# Minibinder variants against HU-beta

Target, the bacterial DNA-binding protein HU-beta: MKKGELIAEFAKRTEMSGAAAGDAVNTIIEIITERLKKGDTVGITGFGTFSVTKRAARKGRNPATGEVIKIAASKSPRFSAGATLKAAVNPTKKK

Starting minibinder: MSEDFLFKLLAEITIEVMQRLHRIFMEELEREDDPAGVAETKAEMDANHRETIELMQEVLDRF

A model of the two together, with the target as the first chain:
Amino acid sequence: MKKGELIAEFAKRTEMSGAAAGDAVNTIIEIITERLKKGDTVGITGFGTFSVTKRAARKGRNPATGEVIKIAASKSPRFSAGATLKAAVNPTKKK
Amino acid sequence: MSEDFLFKLLAEITIEVMQRLHRIFMEELEREDDPAGVAETKAEMDANHRETIELMQEVLDRF
């Protein structure tokens, strides 16, 4: 299912226009993105937790030359699935 | 609203968030002028990104 199809279904279920539904979904995306850029975490109960992993710059060696190099600092967005989501994506066990 | 639909919507939101942040952080990394150190860090960031996107695709495929 594509994002546009999800937005249309969201609009239908909440009785809002497609434009309003799209704006709401995009705003949620923006809010989460901005909070993570600031180094906050975002948790959604029943789904999971968004965070950003940071690694400091460090010294390493170029394997081709043996020279000491600076390995650049990094920031990586991370999502950690909660138990409810993990259970939901497992093979069906529901009666 | 069904939980299946909510998981699908949240998965799409997560993909968009992760793609935006990955791009932003990758652009910040590419401002560094040490190609060997940038390449190793890029590989780490790409691996983490792929892991998350694969999980979200599994959610979308499941529901």

The site combined target helices, bearing L6, F10, I29, I32 and L85, with strands bearing F47, F50, F79 and the basic R55, R58 and K75. The binder's first helix crossed both regions, while its second ran from the strands to the target's last helix. All structures and changes in binding here were predicted, not measured.

Replacements and numbered positions refer to the binder, and the residues they touched belong to the target.

## The first helix and its surroundings

The first variant combined T to L at position 14, L to E at position 21 and R to W at position 62. T14 had touched F50 and F79, L21 had lain among T33, L36, K37 and P77, and R62 had hydrogen-bonded to the V89 backbone. In the model, it looked like a far worse binder than the starting baseline. No reliable pose emerged. Placing a charge in the largely nonpolar surroundings of position 21 was a plausible cause, but was not tested alone.

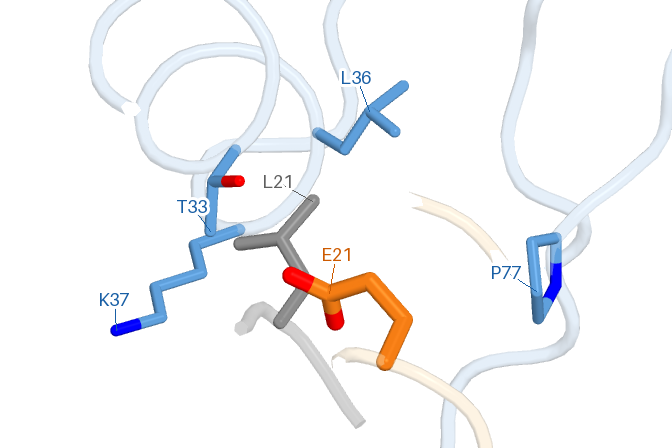
L to E at position 21, with the old side chain gray, the new one orange, and target T33, L36, K37 and P77 blue. Dashes in these pictures mark polar contacts in a single prediction; only those that persist from model to model count as bonds in the text.

Next came M to T at position 1, R to T at position 20 and E to A at position 58. M1 had rested on F10 and R13 and R20 on I29, while E58 had grazed V89. This variant was expected to bind about as tightly as the baseline, which stayed. The new residues only brushed the target, and binder S2 gained a hydrogen bond to R13, perhaps offsetting lost packing.

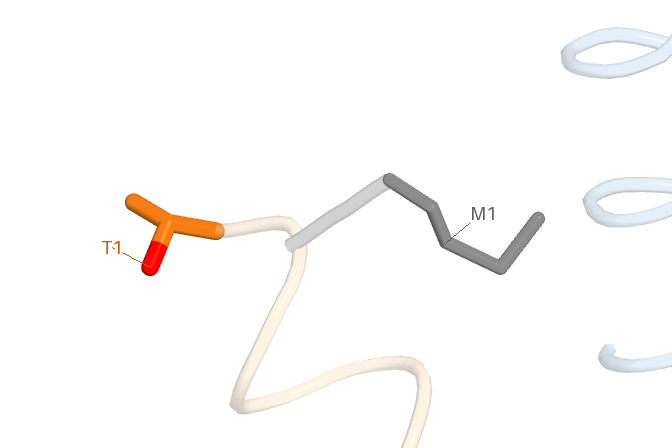
M to T at position 1, with the old binder overlaid on the new pose and no target residue near enough to draw.

E to Q at position 12 accompanied M to H at position 18. E12 had touched K3 and L6, and M18 had touched F50, P77, R78 and F79. The pair was predicted to leave binding essentially unchanged and was dropped. Q12 kept both partners and H18 lost only F50, which may explain the tolerance.

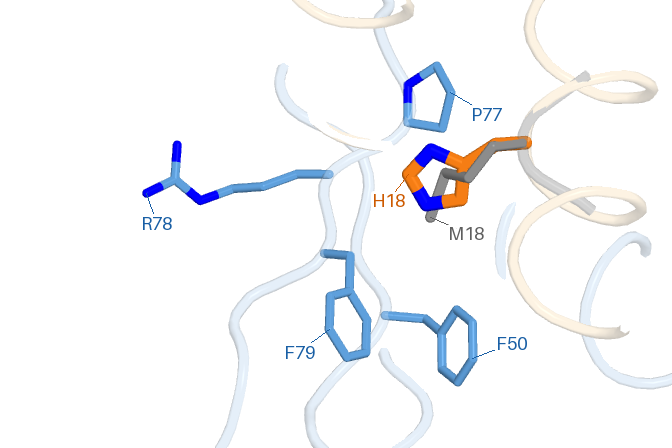
M to H at position 18, beside target F50, P77, R78 and F79.

V to Y at position 17 came with F to Q at position 25. V17 had sat against I29 and I32, and F25 against V52, K75 and P77. Following these replacements, the modelled complex was far less stable. Y17 reached I32, T33, L36 and F50, Q25 lost V52 but hydrogen-bonded to the K75 backbone, and binder M18 lost most of its packing. Crowding by tyrosine, loss of the phenylalanine ring, or both could have been responsible.

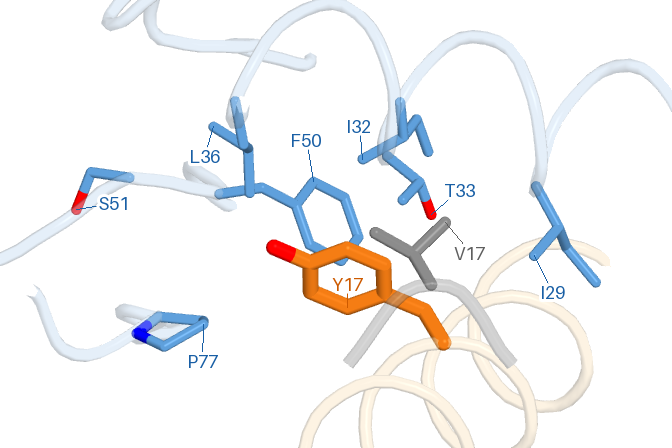
V to Y at position 17, among target I29, I32, T33, L36 and F50.

## The strand-facing side and the chain ends

E to R at position 44 was paired with F to L at position 63. E44 had formed salt bridges with R55 and R58, and F63 had touched A88. Predicted affinity came out ahead, and this variant became the baseline. R44 had no lasting contact, L63 touched both A88 and V89, and binder F7 gained G46. Better nonpolar fit may have outweighed the salt bridges, which often contribute little when exposed to water, though neither replacement was isolated.

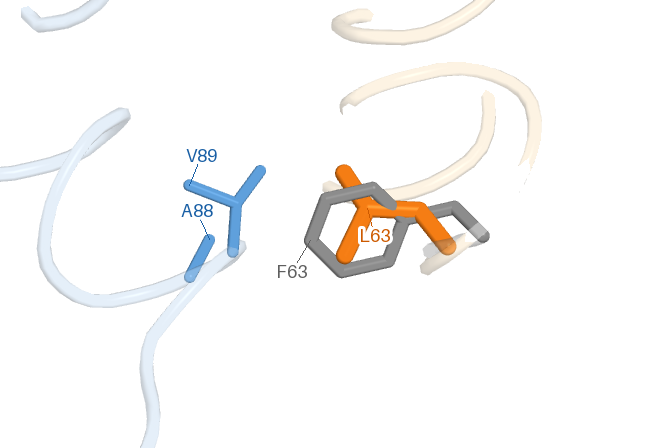
F to L at position 63, beside target A88 and V89.

D to P at position 34 and V to A at position 38 altered residues that had only skimmed the target, D34 at I69 and K70, and V38 at A72. Computationally, the variant looked neither better nor worse than the baseline and was set aside. Neither new residue held a contact, suggesting that the original ones had mattered little.

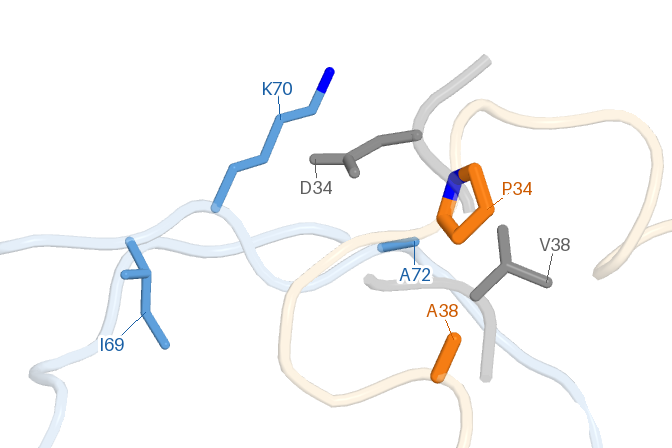
D to P at position 34 and V to A at position 38, near target I69, K70 and A72.

Another variant combined S to W at position 2, F to Y at position 7 and E to Y at position 40. F7 had nestled among G46, F47, T84, L85 and A88, while S2 had grazed R13, and E40 had grazed R58 and I71. It was expected to bind more weakly than the baseline. W2 met F10 and R13, Y40 met I71, and Y7 lost T84 but hydrogen-bonded to the G46 backbone. Burying that hydroxyl may have cost more than the bond returned, although any of the replacements could have contributed.

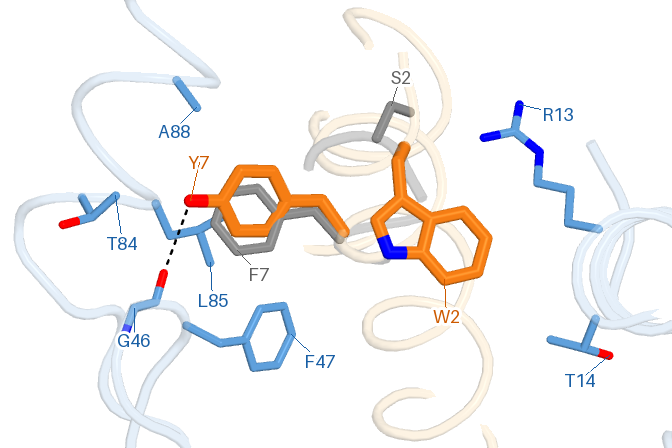
F to Y at position 7 and S to W at position 2, with target R13, G46, F47, L85 and A88.

M to L at position 1 changed the residue lying on F10 and R13. The screen predicted about the same binding, so methionine stayed. Leucine kept both contacts and added target T14, apparently to no benefit.

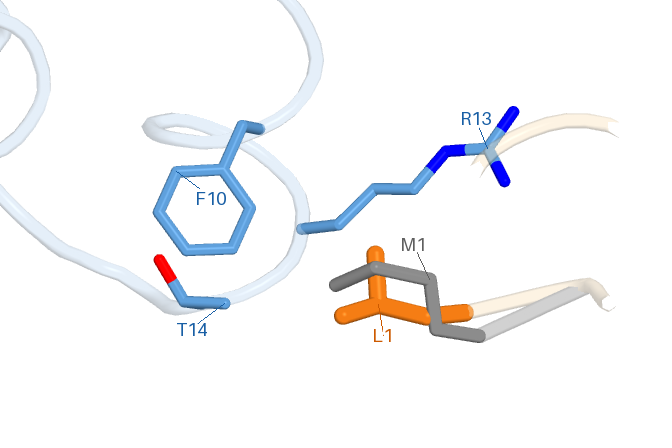
M to L at position 1, beside target F10, R13 and T14.

M to S at position 1 replaced that same methionine on F10 and R13. Afterwards the computed complex was more stable, and serine entered the baseline. It only brushed R13, so the contacts did not explain the gain. A small polar residue may suit this chain end, though threonine, tried alongside other replacements, had brought no advantage.

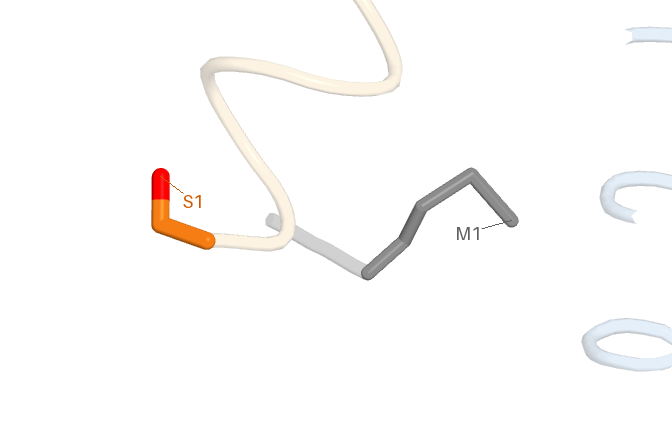
M to S at position 1, with the old binder overlaid on the new pose and no target residue near enough to draw.

## The polar contacts

E to D at position 16 shortened a side chain that had touched I29 and formed a salt bridge with K3. Predicted affinity came out even, and glutamate remained. Aspartate kept both interactions, suggesting that either length sufficed.

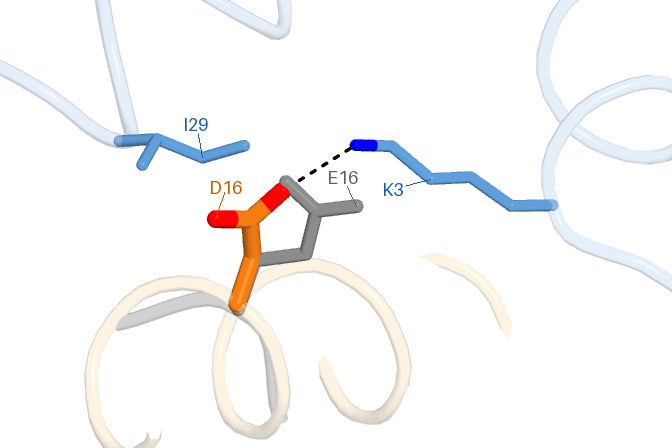
E to D at position 16, beside target K3 and I29.

N to D at position 48 put a charge where asparagine had lightly touched S76. The modelled variant looked no better or worse than the baseline and was not adopted. D48 formed salt bridges with R55 and R78 and a hydrogen bond to S76. The cost of stripping water from these groups may have cancelled the benefit.

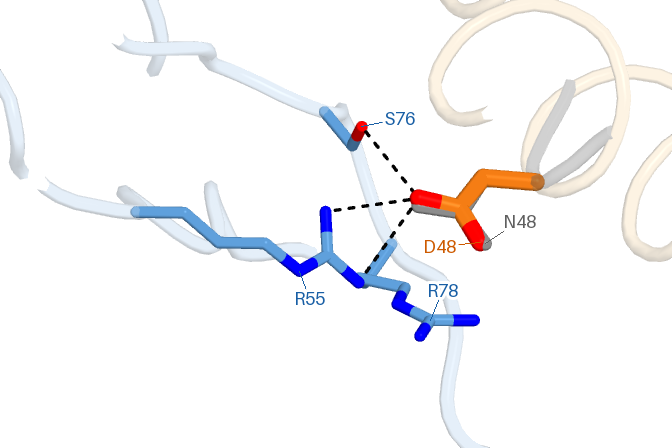
N to D at position 48, with target R55, S76 and R78.

E to R at position 58 reversed the charge of a residue then resting on V89. The variant was expected to bind about as tightly as the baseline, which was retained. Arginine made no persistent contact, so this position probably contributed little.

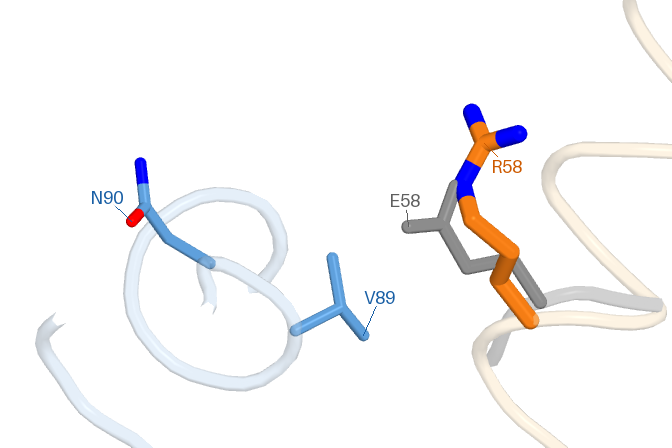
E to R at position 58, near target V89 and N90.

## The nonpolar faces of both helices

V to H at position 17 replaced the valine against I29 and I32. It was predicted to weaken binding greatly. Histidine kept I32 but traded I29 for F50, which binder M18 no longer touched. As with tyrosine, a larger, more polar ring seemed to fit poorly and disturb its neighbour.

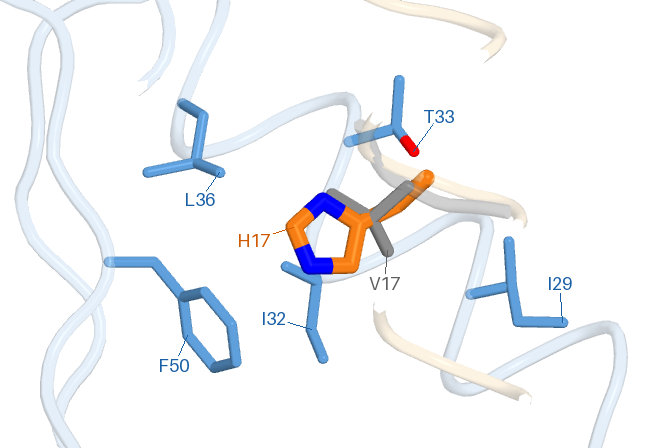
V to H at position 17, among target I29, I32, T33, L36 and F50.

F to I at position 5 accompanied L to H at position 10. F5 had covered L6, E9, F10 and R13, and L10 had touched I44 and F47. Following these replacements, the predicted complex was far less stable. I5 lost target F10, and H10 lost target I44. Both losses thinned the hydrophobic packing, and either may have driven the result.

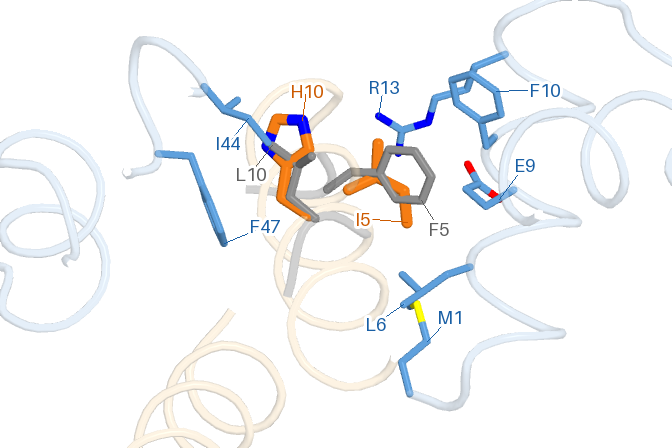
F to I at position 5 and L to H at position 10, with target L6, E9, F10, R13, I44 and F47.

F to W at position 25 came with R to L at position 44. F25 had touched V52, K75 and P77, while R44 by then lay near the like charges of R55 and R58. Computed affinity came out even, and neither was kept. W25 added S76 and L44 only grazed the arginines, while binder E28 lost its salt bridge to K75. Gains and losses may have balanced.

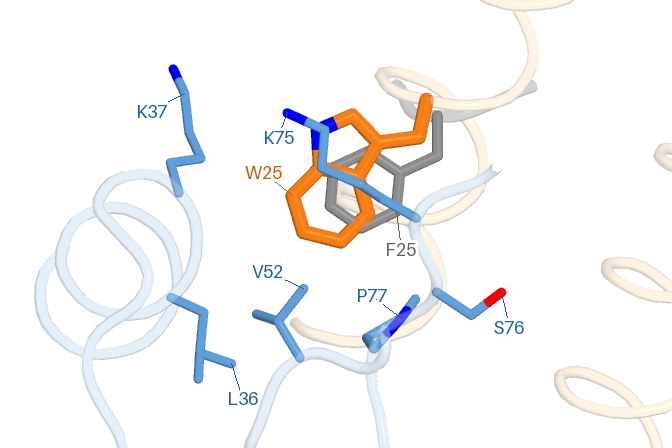
F to W at position 25, beside target V52, K75, S76 and P77.

D to N at position 33, N to D at position 48 and L to F at position 55 were tried together. D33 had held no stable contact, N48 had brushed S76, and L55 had touched F79. In the model, this looked like a better binder and became the baseline. N33 met A72, D48 bonded to R55 and S76, and F55 spanned F79, A81 and L85. Since D48 alone had made no difference, the gain probably involved F55's broader packing, N33, or the combination.

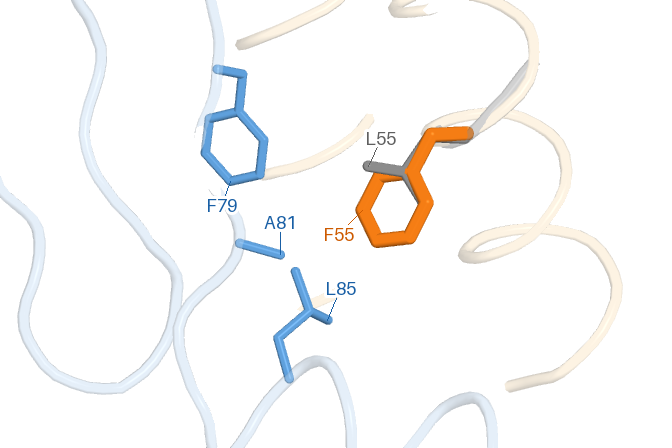
L to F at position 55, against target F79, A81 and L85.

## The whole interface

That variant was the best overall, predicted to bind far better than the start. It carried the new binder residues S1, N33, R44, D48, F55 and L63.

Final sequence: SSEDFLFKLLAEITIEVMQRLHRIFMEELERENDPAGVAETKARMDADHRETIEFMQEVLDRL

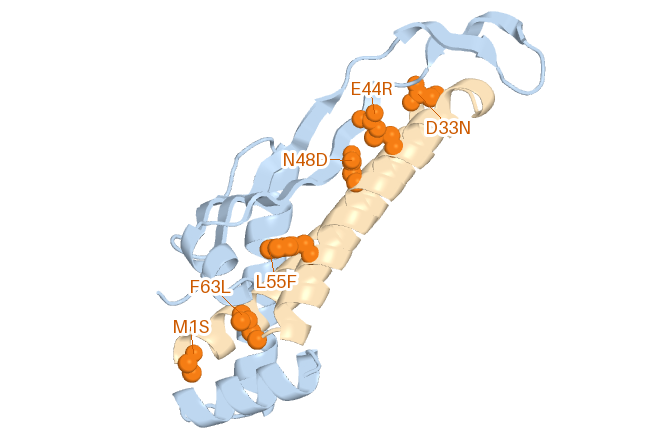
The final complex, with the target pale blue, the binder pale orange and side chains that differ from the start as orange spheres.

The predictions favored a continuous hydrophobic face on the binder's first helix. The clearest case was a compact nonpolar residue at position 17, against target I29 and I32. Combined replacements also supported keeping phenylalanine at positions 5 and 7, leucine at 10 and 21, and an aromatic ring at 25. With the same uncertainty, they favored phenylalanine at 55 and leucine at 63, facing the target surface from F79 to V89. Serine was preferred at position 1.

Polar positions such as 16, 48 and 58 were more forgiving, and extra salt bridges to the target's basic strands did not by themselves improve predicted binding. The changes to avoid were bulky polar rings at position 17 and, more tentatively, charged or polar groups at positions 7, 10 and 21.